The target is archaeal elongation factor 1-beta, or possibly one domain of it: MSSGGGRVYVVARVFPKGIEVNLEELKKKIGEVLPKEFQLVKIEEEPIAFGLKALKVHVVIPEETTGGTEPLERAISSIDDVSQVEVIYITRMFV

Starting nanobody, numbered sequentially along the chain: EVQLVESGGGVVQPGGSLRLSCAASGSTSDIIMMYWYRQAAGIERELIATIFITGYREYVDSVKGRFTISRDNSENTMYLQMNSLRAEDTGLYYCAATVFEGYEMYNYWGQGTLVTVSS

Predicted complex (target, then binder):
Amino acid sequence: MSSGGGRVYVVARVFPKGIEVNLEELKKKIGEVLPKEFQLVKIEEEPIAFGLKALKVHVVIPEETTGGTEPLERAISSIDDVSQVEVIYITRMFV
Amino acid sequence: EVQLVESGGGVVQPGGSLRLSCAASGSTSDIIMMYWYRQAAGIERELIATIFITGYREYVDSVKGRFTISRDNSENTMYLQMNSLRAEDTGLYYCAATVFEGYEMYNYWGQGTLVTVSS
Repeated sequence: MSSGGGRVYVVARVFPKGIEVNLEELKKKIGEVLPKEFQLVKIEEEPIAFGLKALKVHVVIPEETTGGTEPLERAISSIDDVSQVEVIYITRMFV
Repeated sequence: EVQLVESGGGVVQPGGSLRLSCAASGSTSDIIMMYWYRQAAGIERELIATIFITGYREYVDSVKGRFTISRDNSENTMYLQMNSLRAEDTGLYYCAATVFEGYEMYNYWGQGTLVTVSS
């Protein structure tokens, strides 16, 4: 039992609406929309097709987050340039 | 594999300061978080400070305002600046790191460095 509550590591795949989306600006917006208690770890670019790239967003969230990953997904989906958000990995952190 | 070596522990009077170092070596490029823990005799090891690779920092309440975690990525070294030390800060201080690679998570620990705060 951890004294500060547990943490969960989440990787979300974020699809931009199109190839015209500026990925560096999108990365910045993603960092800005996250709740303060969610900690952005890194964002990786993932080529998918025809010059389009998805972003793999790595975030640490409190284990007791109400709704699990839903607040993360909702926050990122609120960005106008985002087409879809898909959680592709989730694990409890043990340190 | 990652190896962590702490240094900087010693004996200090109440109100004094110490700076601990944690040198990381090996496959350090995938470290995503680093931590300081401490363990006083007869009690469980306690997380006291965390630093994310992004530079975000968290502390337990008992050390907020007195301790500062920092990291020099160019030297793969993490620090803990400890100010306004008190007897209850006495203990063995451990560095730890989390690596995320290939969708697997690994944790590594140092051997610890002893801090004694006494008159």

All structures and outcomes described here were computed from models of the interface, and none was measured.

The first mutant, M33L/Y56S, ranked worse than the starting design. In CDR1, leucine kept the methionine's contact with target Met93. In CDR2, serine hydrogen-bonded to target Gln39, against which the tyrosine had rested. The new bond apparently did not offset the cost of the changes, and neither mutation was kept.

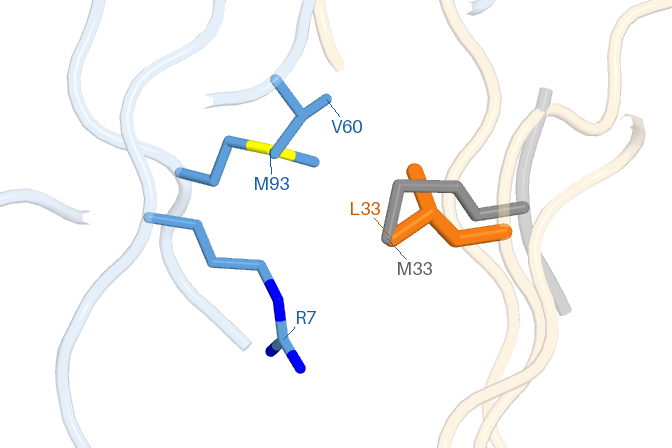
M33L near target Arg7, Val60 and Met93, with the old side chain in gray, the new one in orange and target residues in blue. These views use one predicted model apiece and draw its polar contacts as dashes; only those that persist from model to model count as bonds in the text.

M33W/T50D/Y103N was far inferior by the score, and the nanobody could no longer be placed reliably on the target. Met33 had touched target Met93, Thr50 in CDR2 had no steady partner, and Tyr103 in CDR3 had held target Tyr89 through packing and a backbone hydrogen bond. Added bulk, a new charge or the lost ring could each have been responsible.

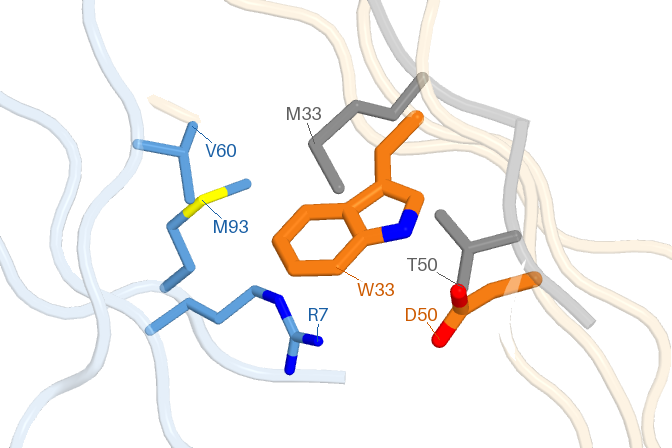
M33W and T50D with target Arg7, Val60 and Met93.

N107L was predicted to be neutral. In CDR3, asparagine had only grazed target Phe94, whereas leucine settled against it. A nonpolar side chain suits an aromatic neighbor, but the contact brought no net gain, and the starting design remained the running best.

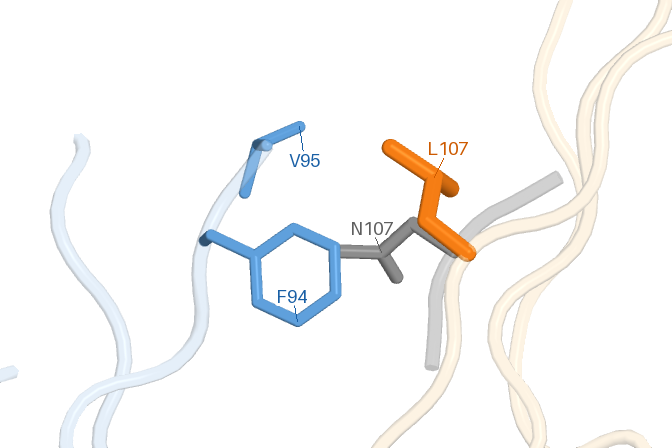
N107L beside target Phe94 and Val95.

Y35W/Y103I made a far poorer predicted binder, with no trustworthy binding geometry. Tyr35 in CDR1 had lain against target Val95, where tryptophan may have been too large. Isoleucine, for its part, removed the ring that had met target Tyr89.

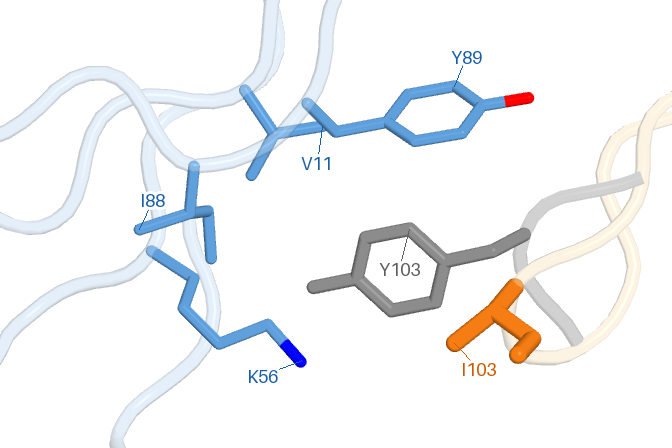
Y103I among target Val11, Lys56, Ile88 and Tyr89.

With I32Q/F52L/E58D, predicted affinity was far lower, and the model was unsure where the nanobody sat. Ile32 in CDR1 had contacted target Tyr9 and Val41. In CDR2, Phe52 had covered target Gln39 and Val60, and Glu58 had formed a salt bridge with target Arg7. Polarity at a hydrophobic contact, the missing ring and the shorter reach of aspartate were all plausible causes.

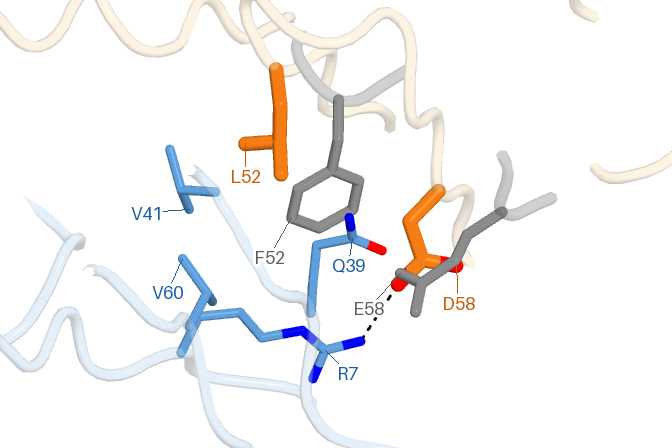
F52L and E58D with target Arg7, Gln39, Val41 and Val60.

T54S/T98E ranked better and became the running best. In CDR2, Ser54 exchanged the threonine's contact with target Val41 for a hydrogen bond to Gln39. In CDR3, Thr98 had hardly reached target Met93, but the longer glutamate lay along Met93 and Phe94 and hydrogen-bonded to the Phe94 backbone. A carboxylate is a good partner for an exposed backbone amide and may have secured the target's terminal loop, although the two mutations were not tested apart.

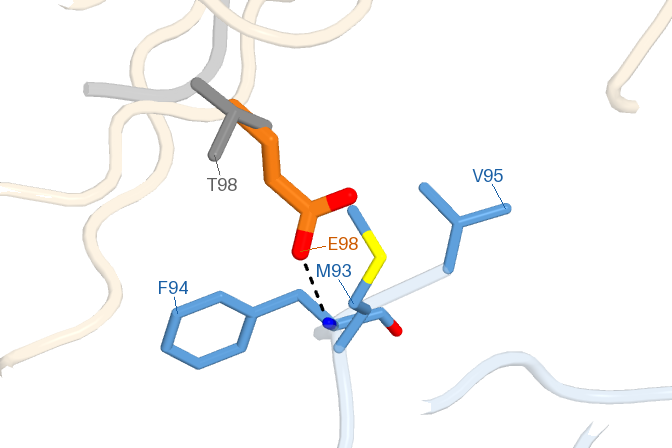
T98E beside target Met93, Phe94 and Val95.

F100Y/Y103M was predicted to be deleterious. At CDR3 position 100, tyrosine kept the phenylalanine's contacts with target Tyr9, Val11, His58 and Tyr89. Tyr103 had touched target Val11 and Tyr89, with a hydrogen bond to Lys56 and a backbone bond to Tyr89, whereas methionine met only Ile88. Binder Met105 took over the backbone bond, but the other losses may have outweighed it.

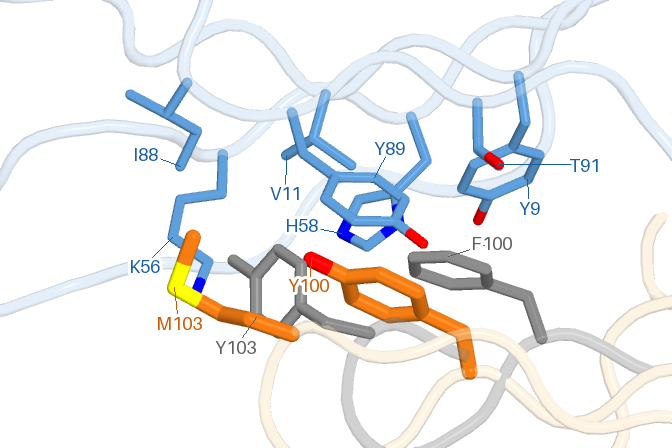
F100Y and Y103M with target Tyr9, Val11, Lys56, His58, Ile88 and Tyr89.

The M105L/N107G mutant was inferior to the running best by the score. Met105 in CDR3 had spanned target Tyr9, Met93 and Phe94, and leucine traded Phe94 for Thr91. Glycine all but gave up the contact that Asn107 now made with the same target ring. Both mutations thus drew away from Phe94, a possible reason for the decline.

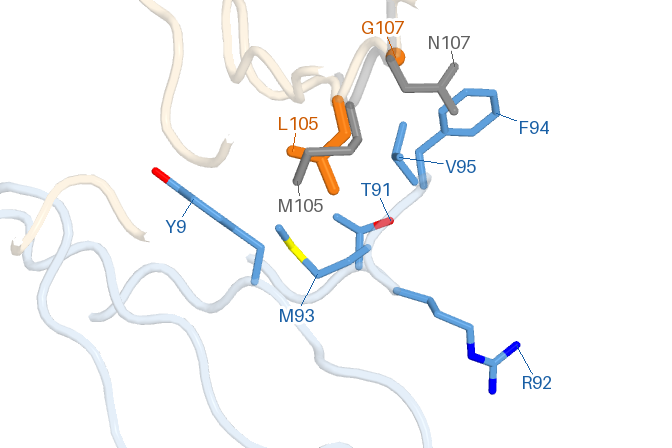
M105L and N107G with target Tyr9, Thr91, Met93 and Phe94.

Predicted affinity was lower for Y56T/F100Y. Thr56 still touched target Gln39 and added a hydrogen bond to it, while Tyr100 kept the same neighbors, so the contacts did not explain the result. F100Y had now appeared in two poorer mutants, which suggested, without proving, that a hydroxyl was unwelcome in that largely aromatic patch.

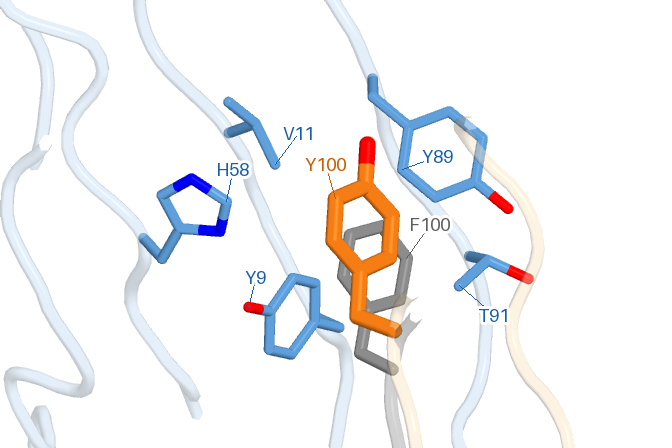
F100Y among target Tyr9, Val11, His58 and Tyr89.

I32V was predicted to be beneficial and was carried forward. Valine touched target Tyr9, Val41 and Met93 just as isoleucine had. The gain belonged to this mutation alone, though no new contact accounted for it. A branched hydrophobic side chain one carbon smaller may simply have fitted more easily.

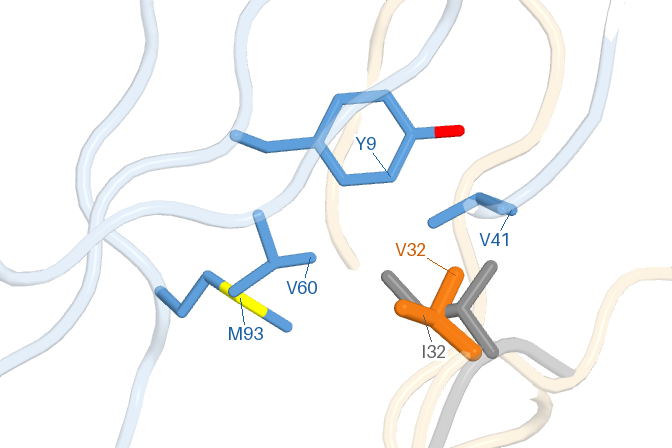
I32V near target Tyr9, Val41 and Met93.

Y56G/Y106R ranked worse than the new running best. Glycine left target Gln39 almost untouched at position 56, while CDR3 residue 106 only brushed target Phe94 as either tyrosine or arginine. Binder Glu98 also lost a hydrogen bond it had been making to the backbone of target Val95, so the cost could have been partly indirect.

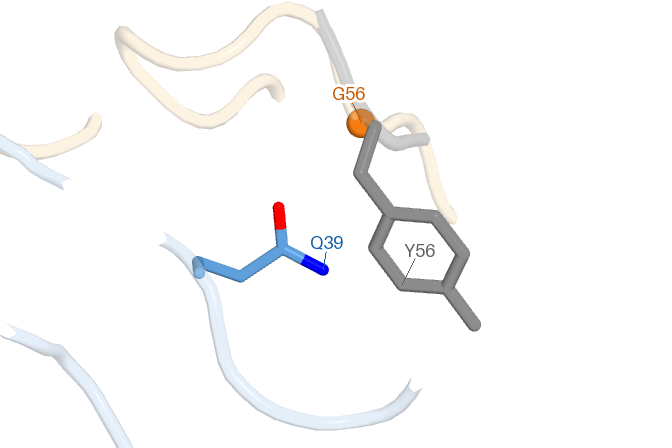
Y56G beside target Gln39.

I53V/N107L was superior by the score, and both mutations entered the running best. Val53 in CDR2 preserved the contact with target Val41, and Leu107 reached target Val95 as well as Phe94. Meanwhile, binder Val32 parted from Val41, and binder Glu98 lost its bond to the Val95 backbone. Since N107L alone had been neutral earlier, the gain may have come from Val53 or from leucine's altered surroundings.

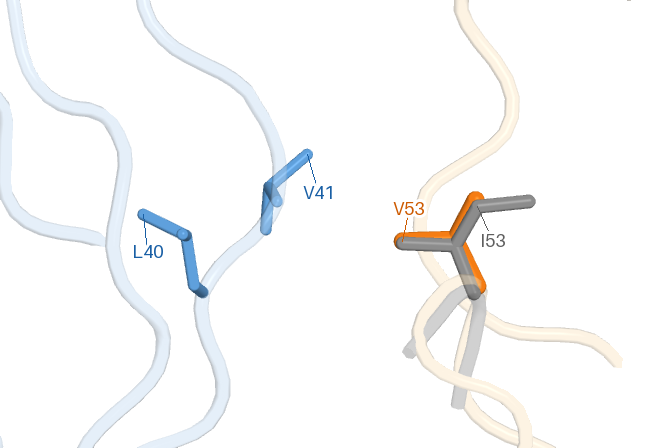
I53V next to target Leu40 and Val41.

F52S/M105W ranked far worse and yielded no dependable model of the complex. Phe52 had lain against target Arg7 and Gln39, and Met105 had stretched across target Tyr9, Thr91, Met93 and Phe94. Serine probably left a gap, and a rigid tryptophan may not have fitted where flexible methionine did.

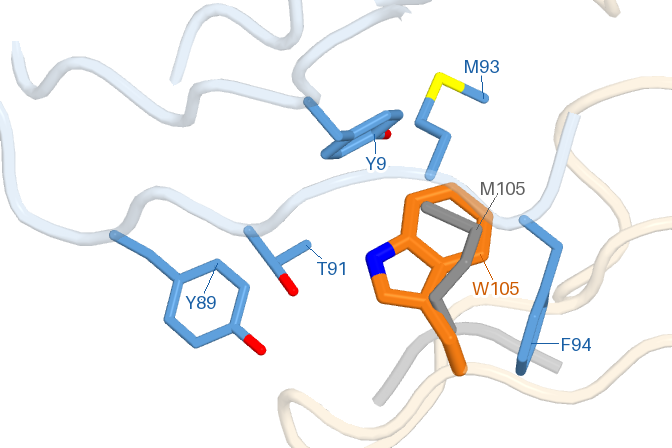
M105W among target Tyr9, Thr91, Met93 and Phe94.

E98I was predicted to be strongly deleterious. Isoleucine still touched target Met93 and Phe94 but could not make the glutamate's hydrogen bond to the Phe94 backbone. Elsewhere in CDR3, Phe100 lost target Val11 and His58, and Tyr103 lost its bond to target Lys56. This single mutation suggested that the polar tip of Glu98 helped position the whole loop, a job that nonpolar contact alone could not do.

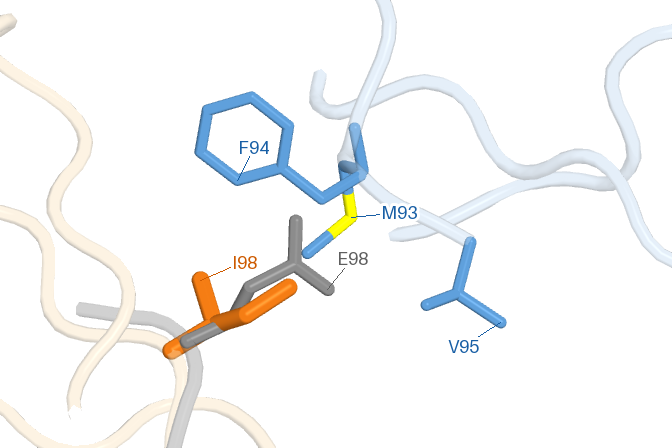
E98I beside target Met93, Phe94 and Val95.

V99T/G102D/Y106R ranked about level with the running best and was not kept. CDR3 positions 99 and 102 had no lasting contact with the target before or after, and residue 106 stayed at the edge of target Phe94. Their small part in the interface probably explained why they accepted polar or charged side chains.

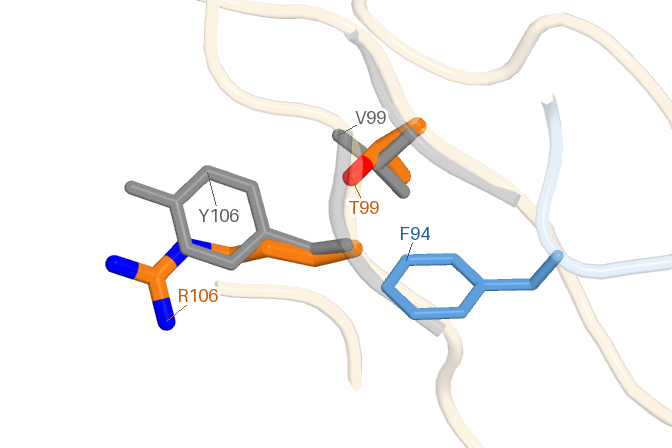
Y106R and V99T with target Phe94.

Y56G/E104Q left predicted affinity essentially unchanged, and the running best stood. Glycine again surrendered most of the contact with target Gln39, and CDR3 residue 104 had no steady partner in either form. The Tyr56 ring therefore seemed dispensable in this setting, unless Gln104 compensated for its loss.

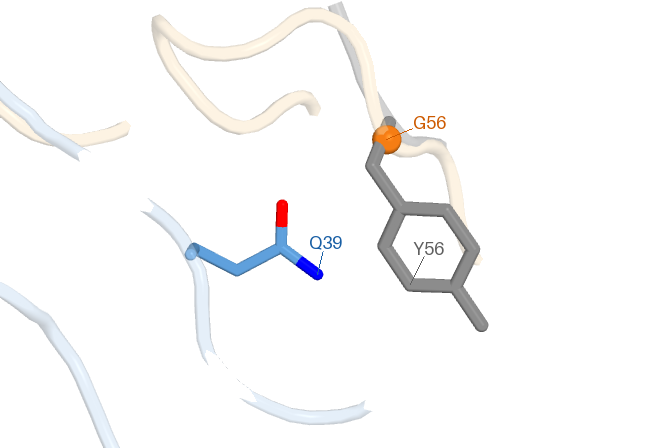
Y56G near target Gln39.

Y56G/M105L/Y106R was a poorer predicted binder. Leu105 retained the methionine's contacts with target Tyr9, Thr91, Met93 and Phe94, Gly56 scarcely reached target Gln39, and Arg106 remained peripheral. The contacts offered no clear cause. Both M105L and the Y56G/Y106R pair had featured in poorer mutants before, so either could have contributed.

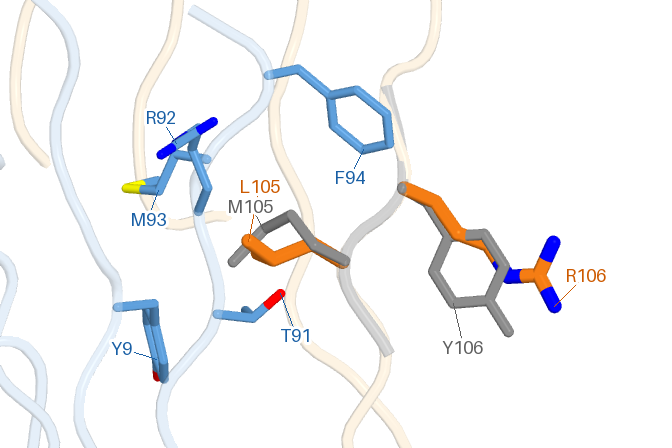
M105L and Y106R with target Tyr9, Thr91, Met93 and Phe94.

For Y35F/R57T/L107F, predicted affinity was higher, and the mutant became the running best. Phe35 held target Val95 without the tyrosine hydroxyl, and CDR2 position 57 made no steady contact as arginine or threonine. Phe107 lay against target Phe94 and Val95 as leucine had, and binder Glu98 regained its hydrogen bond to the Val95 backbone. Nonpolar rings may have seated the target's hydrophobic tail better, but no mutation could be credited individually.

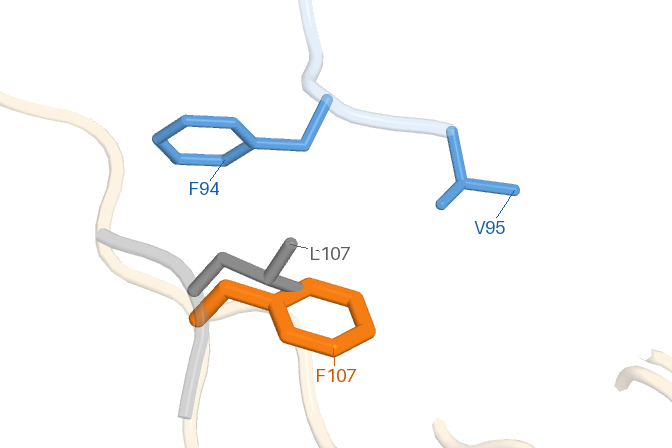
L107F beside target Phe94 and Val95.

The best design overall, I32V/Y35F/I53V/T54S/R57T/T98E/N107F, ranked far better than the start and had a confidently predicted interface: EVQLVESGGGVVQPGGSLRLSCAASGSTSDIVMMFWYRQAAGIERELIATIFVSGYTEYVDSVKGRFTISRDNSENTMYLQMNSLRAEDTGLYYCAAEVFEGYEMYFYWGQGTLVTVSS

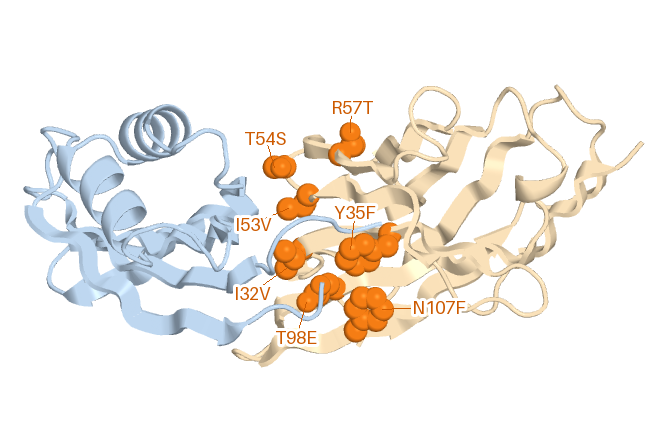
The final complex, with the target in pale blue, the binder in pale orange and side chains that differ from the start as orange spheres.

The predictions favored a binder that covered the target's strands and also held its terminal loop, Met93 to Val95. At that loop, the clearest preference was for glutamate at binder position 98, hydrogen-bonded to the target backbone and accompanied by nonpolar Met33, Phe35, Met105 and Phe107. On the strands, the favored design used aromatic Phe100 against target Tyr9, Val11, His58 and Tyr89, and Tyr103 to bond with target Lys56 and Tyr89. Valine was preferred to isoleucine at binder position 32 and also served at 53, against target Val41. Binder Phe52 and Ser54 met target Gln39 with a ring and a hydrogen bond, while binder Asp30 and Glu58 formed salt bridges with target Lys42 and Arg7, though neither acid was tested alone.

The firmest thing to avoid was trading binder Glu98 for a nonpolar side chain such as isoleucine. On the weaker evidence of combined mutations, the predictions also disfavored tryptophan at binder positions 33, 35 or 105, loss of the rings at 52 or 103, tyrosine at 100 and leucine at 105. Shrinking Tyr56 never accompanied a gain, whereas positions 57, 99, 102 and 104 made no steady contact and appeared the freest to vary.